The target is a DUF4183 domain-containing protein from Flavobacteriaceae, possibly just one domain of it.

Target sequence: MDNVTGDPGAGNESTVEEVVQAIAPITSRAARVFYPPSIAIDASTNGTFTINLYNEYTTQFATPVAVSTGAPNAIPTYAATDLYYYVTFADSTVFNTGTMSIDGNGVLTYTIIGQPTDLNALINVVFVVK

Starting nanobody, numbered sequentially along the chain: QVQLVESGGGLVQAGDSLRLACAASGITISDYAIGWFRQAPGKEREYIARIMFDGSDTYYADSVKGRYTISRDNAKNTAYLQMNSLKPEDTANYYCAAIEVGKNLDAEESYKYWGQGTQVTVSS

Backbone model:
């Protein structure tokens, strides 16, 4: 229990400030990093393709398949230019990861070099709020 | 009416430089990736360069890598191909083409809009 009547510089004010300073970096980063909705990549044909990761995100958030009682019909989204886009994993037997790129509006360019042998996730995508 | 119009072709000597432009009308070029192709007499069309929507990603064929630079100016609705250290083997009709998101960039048939071409002739 903090000293409510104790030293103002070392008492409750100091303890509260230390807690805020300790959690601020963690909560700030956690609030800015999220997994967008799952996307389907058609890997049936070799070649170089594009997909707009941002449009996949906004489309699924705008029209949820189901919502709980009382929830708004759409999930809030960030603007395309408010986000950084990452592919944190891509199956290198399916994708040429060396040529993979993402532009500033969330358009992913990817090259299919092989067909998947199972139905596990082919890529992992993360968004970060600027 | 959508048009892509290439310009800047002509007759040059080996070692010279040339800059081609691809001016678009009827579309907003930033909605498209832009490819450059060339066709030499008696040969199949060759895919030589591509620039992605905001200009941040480029591709070059080995035949031109290091000599050619693709760029775009979305505010002017125009793409460019800078060609340096030109060789007689670069003699061809040069085409720009636009492709939508989600299409196979390696498949020439997936490019939706094509220019009429501009001739580049490199003499020895």
């Amino acid at each position: 229990m903090d000293n409510v009547t104790g030293d103002p510089g070392a008492g409750n004010e100091s303890t509260v400030e230390e807690v805020v300073q300790a959690i601020a970096p963690i909560t700030s980063r956690a609030a800015r990093v999220f997994y967008p909705p799952s996307i389907a990549i058609d890997a049936s044909t070799n070649g170089t393709f594009t997909i707009n990761l941002y449009n996949e995100y906004t489309t699924q958030f705008a029209t949820p398949v189901a919502v709980s009682t009382g929830a708004p019909n759409a999930i809030p989204t960030y603007a395309a230019t408010d986000l950084y886009y990452y592919v944190t994993f891509a199956d290198s037997t399916v994708f040429n990861t060396g040529t993979m790129s993402i532009d500033g509006n969330g358009v992913l360019t990817y090259t299919i070099i092989g067909q998947p042998t199972d139905l596990n996730a082919l890529i992992n995508v993360v968004f970060v709020v600027k | 009416q959508v048009q892509l119009v290439e310009s800047g072709g002509g007759l040059v000597q080996a070692g010279d430089s040339l800059r081609l432009a691809c001016a678009a009308s009827g579309i907003t070029i930033s909605d498209y990736a832009i490819g450059w192709f060339r066709q030499a007499p008696g040969k199949e069309r060759e895919y030589i360069a591509r620039i992605m929507f905001d200009g941040s990603d480029t591709y070059y064929a080995d035949s031109v890598k290091g000599r050619y630079t693709i760029s775009r100016d979305n505010a002017k609705n125009t793409a460019y191909l800078q060609m340096n250290s030109l060789k007689p083997e670069d003699t061809a009709n040069y085409y720009c083409a636009a492709i939508e998101v989600g299409k196979n960039l390696d498949a020439e048939e997936s490019y939706k809009y094509w220019g009429q071409g501009t001739q580049v002739t490199v003499s020895s």

All the structures and outcomes described here come from computational predictions, and none has been measured experimentally.

The first candidate changes binder asparagine 104 to methionine. This CDR3 asparagine hydrogen-bonds to the backbone of target Thr48 and rests against target Phe49. Predicted affinity falls, and the complex cannot be modelled with confidence. Methionine lacks the amide that makes the hydrogen bond, so the position probably needs more than hydrophobic contact.

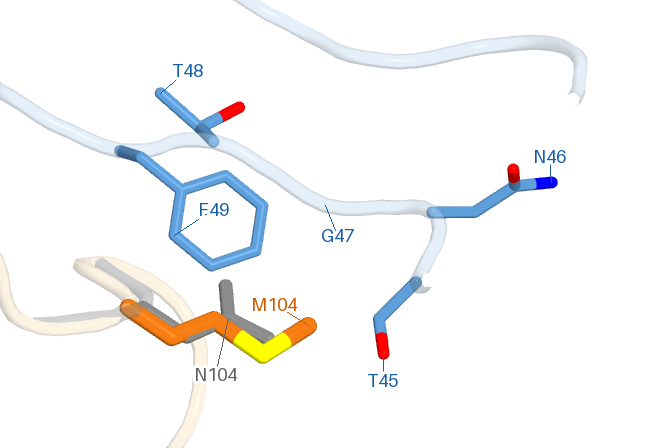
Binder asparagine 104 to methionine near target Asn46, Thr48 and Phe49, with the old side chain in gray, the new one in orange and target residues in blue. Here and below, any dashes link polar atoms that lie close in one sampled model; the text goes by what most predictions agree on, which may be fewer bonds.

Also in CDR3, the next edit is glycine 102 to arginine. The glycine uses its backbone to hydrogen-bond with target Thr50. The predicted effect is negative, and no reliable binding arrangement emerges. A long side chain may not fit where the chains run so close, or the loop may need glycine's flexibility.

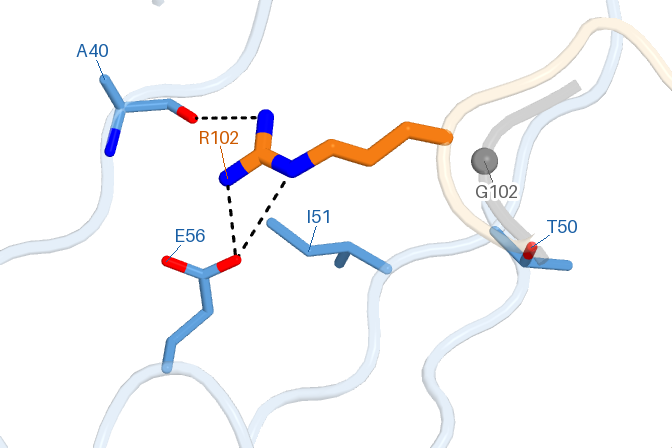
Binder glycine 102 to arginine, with target Thr50, Ile51 and Glu56.

In CDR2, methionine 52 to isoleucine replaces a side chain that lies against target Thr50. Computed binding goes up, and this candidate becomes the running best. The isoleucine only grazes target Asp103 and Thr109, so contacts do not explain the gain. Its stiffer, beta-branched side chain may help hold the loop in shape.

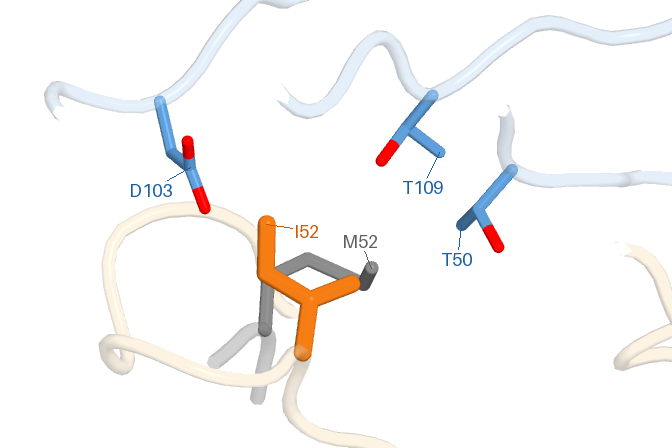
Binder methionine 52 to isoleucine, with target Thr50, Asp103 and Thr109.

With Ile52 carried forward, a candidate tries leucine 105 to threonine in CDR3. The leucine pairs its backbone with that of target Thr48, a strand residue, and leans its side chain on the same threonine. Predicted affinity falls sharply, and the binder's placement becomes uncertain. Threonine has the same backbone groups, so the likely loss is leucine's larger nonpolar surface.

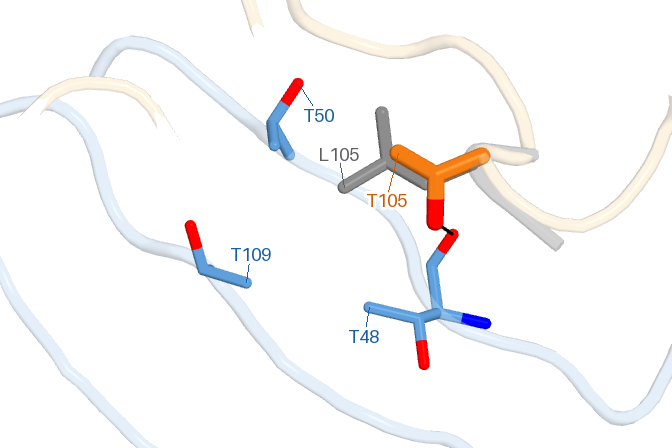
Binder leucine 105 to threonine, with target Thr48, Thr50 and Thr109.

One position along, aspartate 106 to glycine removes a binder side chain from a residue that contacts target Thr48 and hydrogen-bonds to both its backbone and its side chain. Computed binding stays about level, and the running best stands. The glycine just brushes Thr48, while binder Leu105 gains contact with target Thr50. That may compensate, or the aspartate's bonds may be worth little more than the bonds to water they replace.

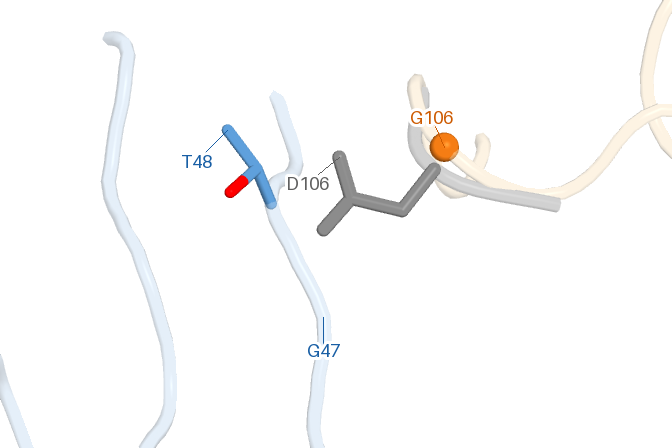
Binder aspartate 106 to glycine, with target Gly47 and Thr48.

Valine 101 to tryptophan enlarges a CDR3 residue that sits against target Thr50. Predicted affinity hardly moves, so valine stays. The tryptophan reaches target Asn52 and Val107, and binder Asn104 gains a hydrogen bond to the backbone of target Asn46, but binder Gly102 loses its backbone pairing with Thr50. The gains and losses may cancel.

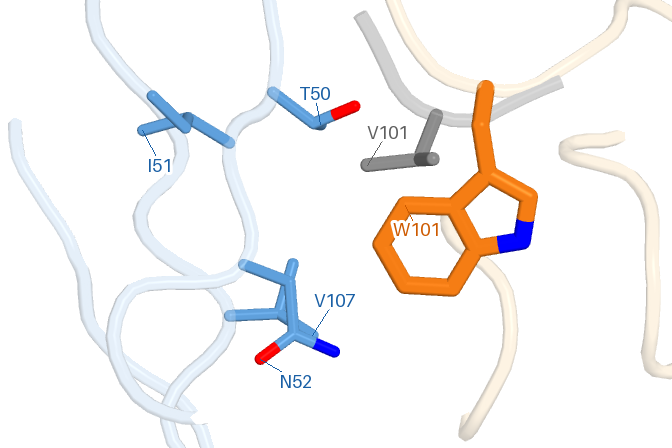
Binder valine 101 to tryptophan, with target Thr50, Ile51, Asn52 and Val107.

Back in CDR2, serine 56 to alanine alters a residue in only faint contact with target Asp103. The edit is expected to reduce affinity. This is despite closer contact between the alanine and Asp103, and a bond from binder Asn104 to the backbone of target Asn46. A carboxylate is plausibly better served by a neighbouring hydroxyl than by a methyl group.

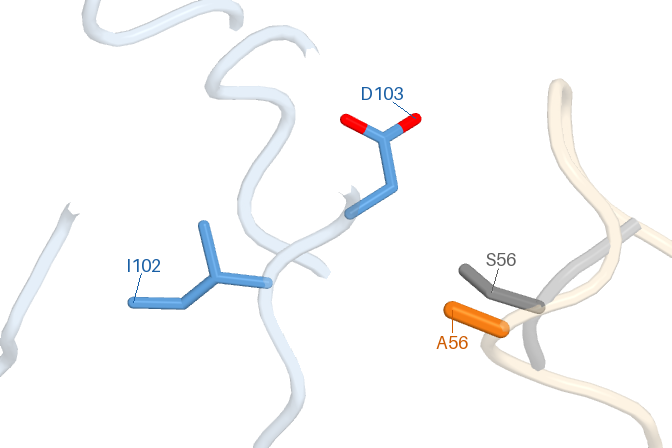
Binder serine 56 to alanine, with target Ile102 and Asp103.

Valine 101 to aspartate puts a charge on the binder where the valine meets target Thr50. The predicted effect is neutral, and the edit is not kept. The aspartate hydrogen-bonds to Thr50, and binder Asn104 again reaches the backbone of target Asn46. Threonine offers both a methyl and a hydroxyl, which may let it accept either kind of partner.

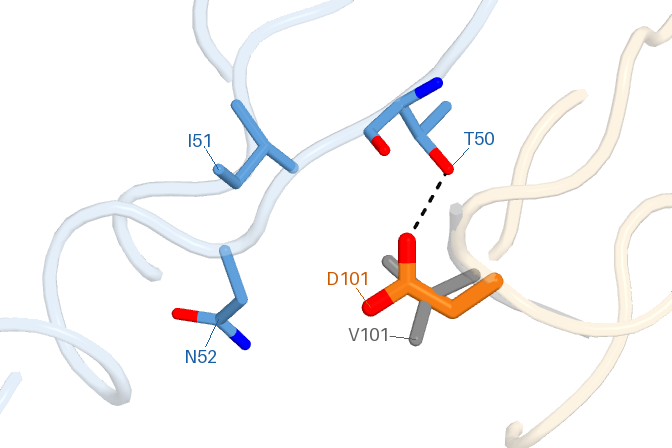
Binder valine 101 to aspartate, with target Thr50, Ile51 and Asn52.

Another candidate changes leucine 105 to serine, at the binder residue that lies along target Thr48 and pairs with its backbone. Computed binding goes down steeply, with no trustworthy model of the complex. Serine and threonine are both small and polar, and their shared result suggests that leucine's hydrophobic bulk supports the backbone pairing.

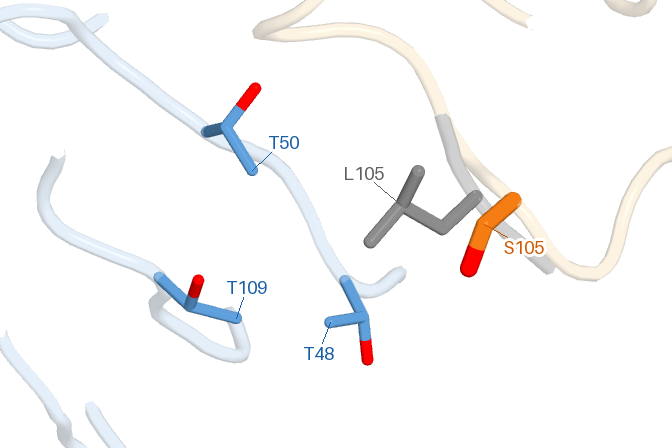
Binder leucine 105 to serine, laid onto the earlier design's pose, with target Thr48, Thr50 and Thr109.

Valine 101 to tyrosine brings an aromatic ring with a hydroxyl to the binder's contact with target Thr50. Predicted affinity is essentially unchanged, and the running best holds. The tyrosine spreads over target Thr50, Ile51 and Asn52 and hydrogen-bonds to the Asn52 backbone. Binder Asn104 and Asp106 gain contacts with target Asn46 and Gly47 respectively, while binder Gly102 loses its backbone pairing with Thr50. More contact need not mean stronger predicted binding.

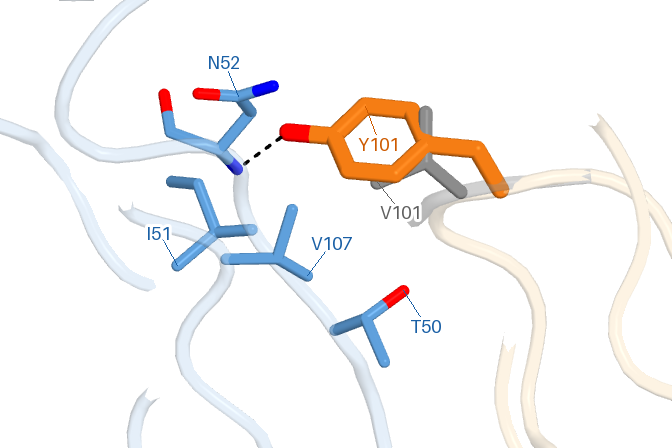
Binder valine 101 to tyrosine, with target Thr50, Ile51, Asn52 and Val107.

In CDR2, aspartate 54 to threonine replaces a residue that presses against target Asp103, putting two negative charges close together. Predicted affinity rises, making this the new running best. The threonine hydrogen-bonds to Asp103, binder Ser56 now does so too, and binder Ile52 settles against target Thr50. Binder Phe53 loses its contact with Thr50, and binder Gly102 its hydrogen bonds there. Exchanging charge repulsion for hydroxyl donors probably outweighs those losses.

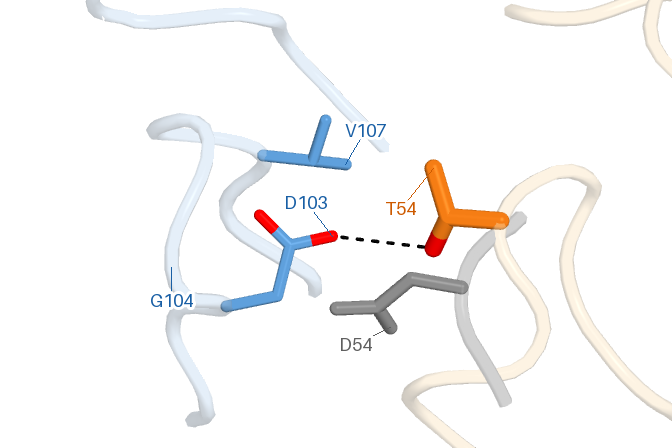
Binder aspartate 54 to threonine, with target Asp103, Gly104 and Val107.

On the design carrying Ile52 and Thr54, the next edit is valine 101 to asparagine. The valine now only skims target Thr50. Computed binding remains much the same, and valine is retained. The asparagine makes equally light contact. With aromatic, acidic and amide side chains all tolerated, this position seems to contribute little.

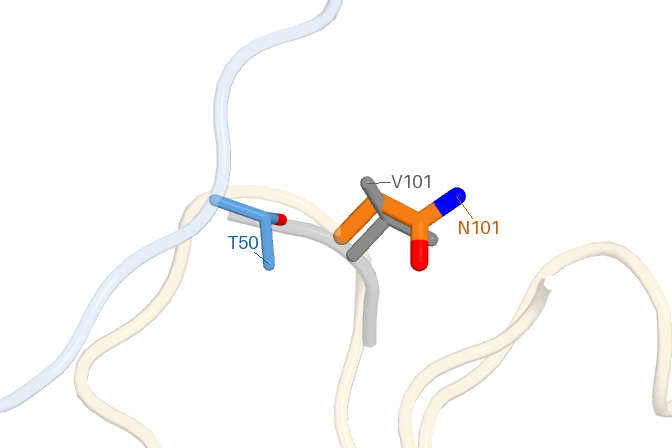
Binder valine 101 to asparagine, with target Thr50.

Arginine 50 to lysine keeps the positive charge of a CDR2 residue that lightly touches target Thr48 and Thr109. The predicted effect is strongly negative. The lysine makes no lasting contact with the target, binder Ser56 loses its hold on target Asp103, and binder Asp57 comes away from target Thr109. Arginine's own contacts seem too slight to explain this, so its broad guanidinium group may organize the neighbouring binder residues.

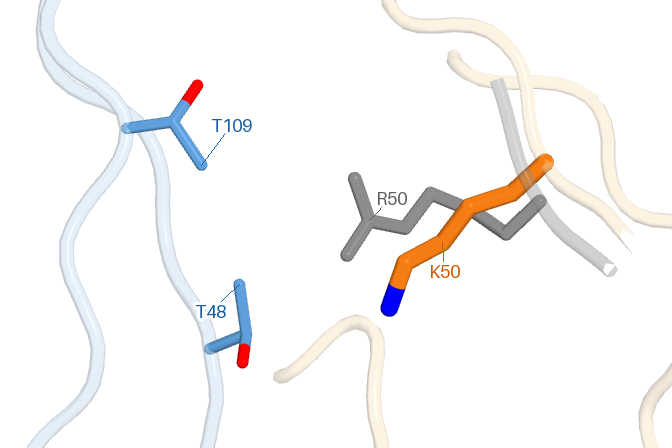
Binder arginine 50 to lysine, with target Thr48 and Thr109.

Serine 56 to histidine changes a binder residue that now both touches and hydrogen-bonds to target Asp103. This is expected to reduce affinity substantially. The histidine lies against Asp103, as does binder Thr54, but the serine's hydrogen bond is gone and binder Ile52 leaves target Thr50. The ring may be too bulky to place a donor where the small hydroxyl fits.

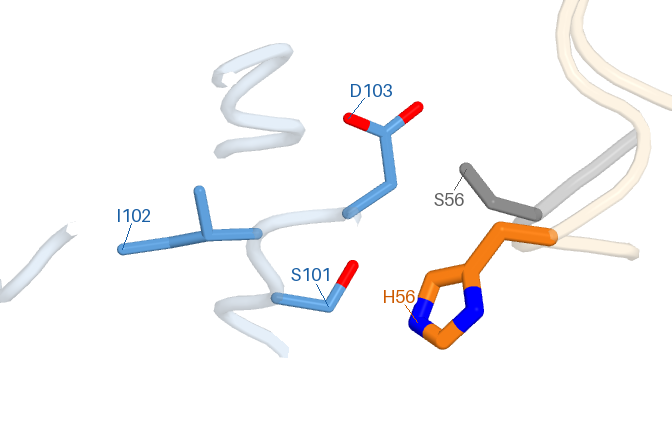
Binder serine 56 to histidine, with target Ser101, Ile102 and Asp103.

Its CDR2 neighbour is edited next, aspartate 57 to leucine. The aspartate hydrogen-bonds to target Ser101 and rests on target Thr109. Computed binding goes down. Leucine keeps the Thr109 contact but cannot form the hydrogen bond, and binder Ile52 parts from target Thr50. This polar stretch of strand appears to prefer an acceptor to a hydrocarbon of similar size.

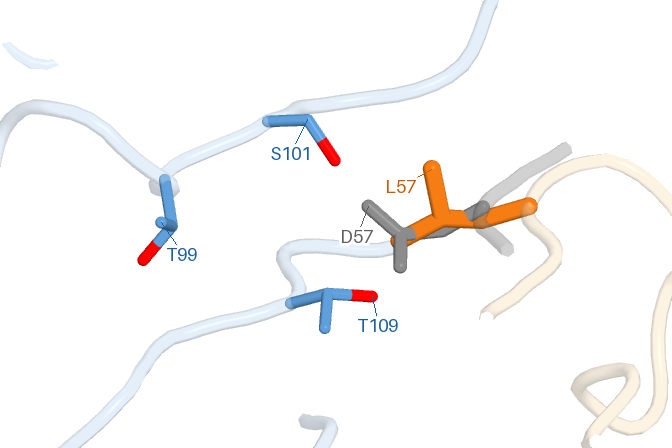
Binder aspartate 57 to leucine, with target Thr99, Ser101 and Thr109.

Serine 56 to glycine takes away the binder side chain that contacts and hydrogen-bonds to target Asp103. Predicted affinity falls. The glycine scarcely reaches Asp103 and binder Ile52 loses target Thr50, although binder Phe53 gains contact with Thr50 and binder Asn104 with target Gly47. Taken with alanine and histidine, this suggests the site wants a small side chain bearing a hydroxyl.

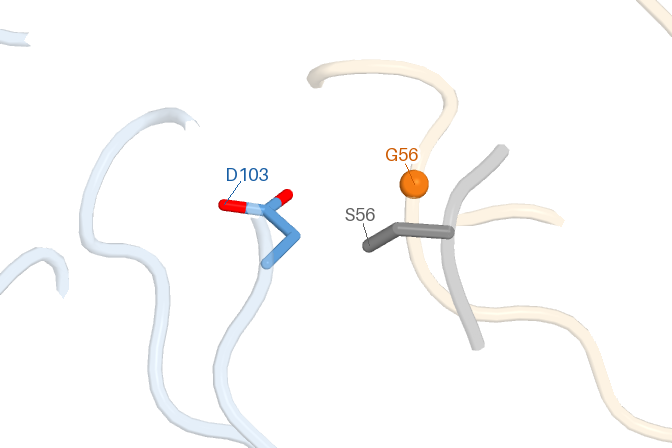
Binder serine 56 to glycine, with target Asp103.

Isoleucine 52 to leucine moves a branch point in the binder side chain that rests on target Thr50. Computed binding goes down by a large margin. The leucine touches target Thr50 and Thr109, and binder Phe53 and Gly102 regain their contacts with Thr50, but binder Thr54 and Ser56 both lose their hydrogen bonds to target Asp103. Since methionine also trails isoleucine, beta-branching may be what positions CDR2 best.

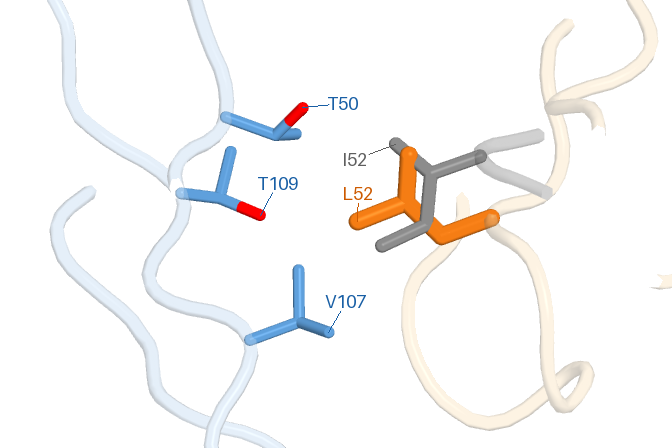
Binder isoleucine 52 to leucine, with target Thr50, Val107 and Thr109.

Phenylalanine 53 to tyrosine adds a hydroxyl to the CDR2 ring that lies on target Val107. The edit is expected to enhance affinity, and it joins the running best. The tyrosine keeps the Val107 contact and shows no new hydrogen bond, so the contacts leave the gain unexplained.

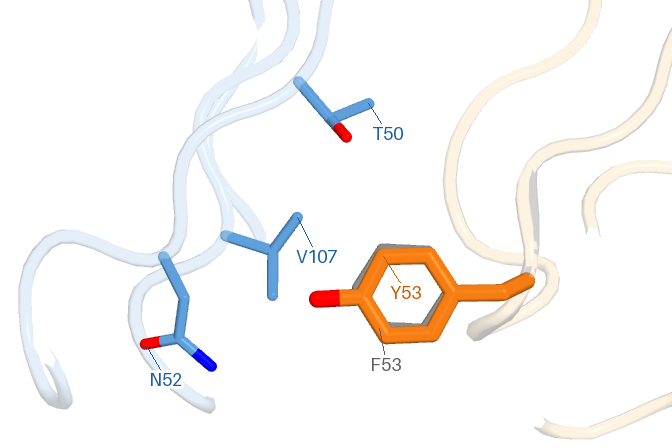
Binder phenylalanine 53 to tyrosine, with target Thr50, Asn52 and Val107.

The best design overall carries three CDR2 edits: methionine 52 to isoleucine, phenylalanine 53 to tyrosine and aspartate 54 to threonine. Its interface is modelled with confidence, and its predicted binding is far better than that of the starting nanobody.

Final sequence: QVQLVESGGGLVQAGDSLRLACAASGITISDYAIGWFRQAPGKEREYIARIIYTGSDTYYADSVKGRYTISRDNAKNTAYLQMNSLKPEDTANYYCAAIEVGKNLDAEESYKYWGQGTQVTVSS

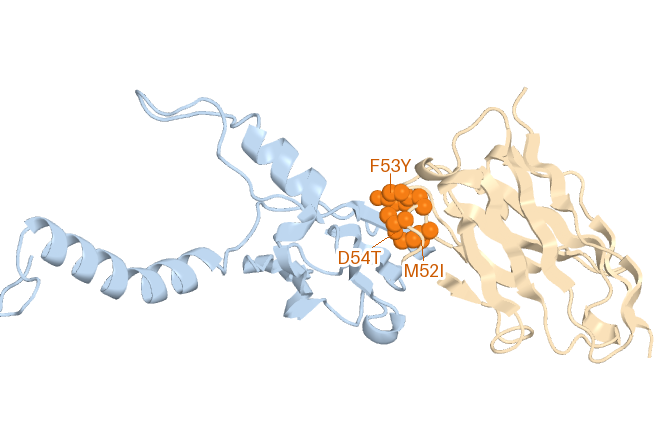
The whole final complex, with the target in pale blue, the binder in pale orange and the side chains that differ from the start as orange spheres.

The predictions favor a binder that holds two neighbouring parts of this target. Along target Asn46 to Phe49, CDR3 does best with an amide at 104 that bonds to the target backbone and a hydrophobic leucine at 105 that pairs with Thr48. Glycine is preferred to arginine at binder position 102. Binder position 101 accepts varied side chains, and 106 can lose its side chain at little predicted cost.

In CDR2, the predictions favor small hydroxyl donors, Thr54 and Ser56, facing target Asp103, and an acceptor, Asp57, facing target Ser101. They also favor beta-branched Ile52 against target Thr50, a tyrosine ring at 53 on target Val107, and arginine at binder position 50. They weigh against a negative charge at binder position 54, small polar residues at 105, nonpolar replacements at 57 or 104, and either added bulk or loss of the hydroxyl at 56. Even seemingly conservative swaps, lysine at binder position 50 and leucine at 52, are predicted to be very costly, and both coincide with a weakened hold on target Asp103.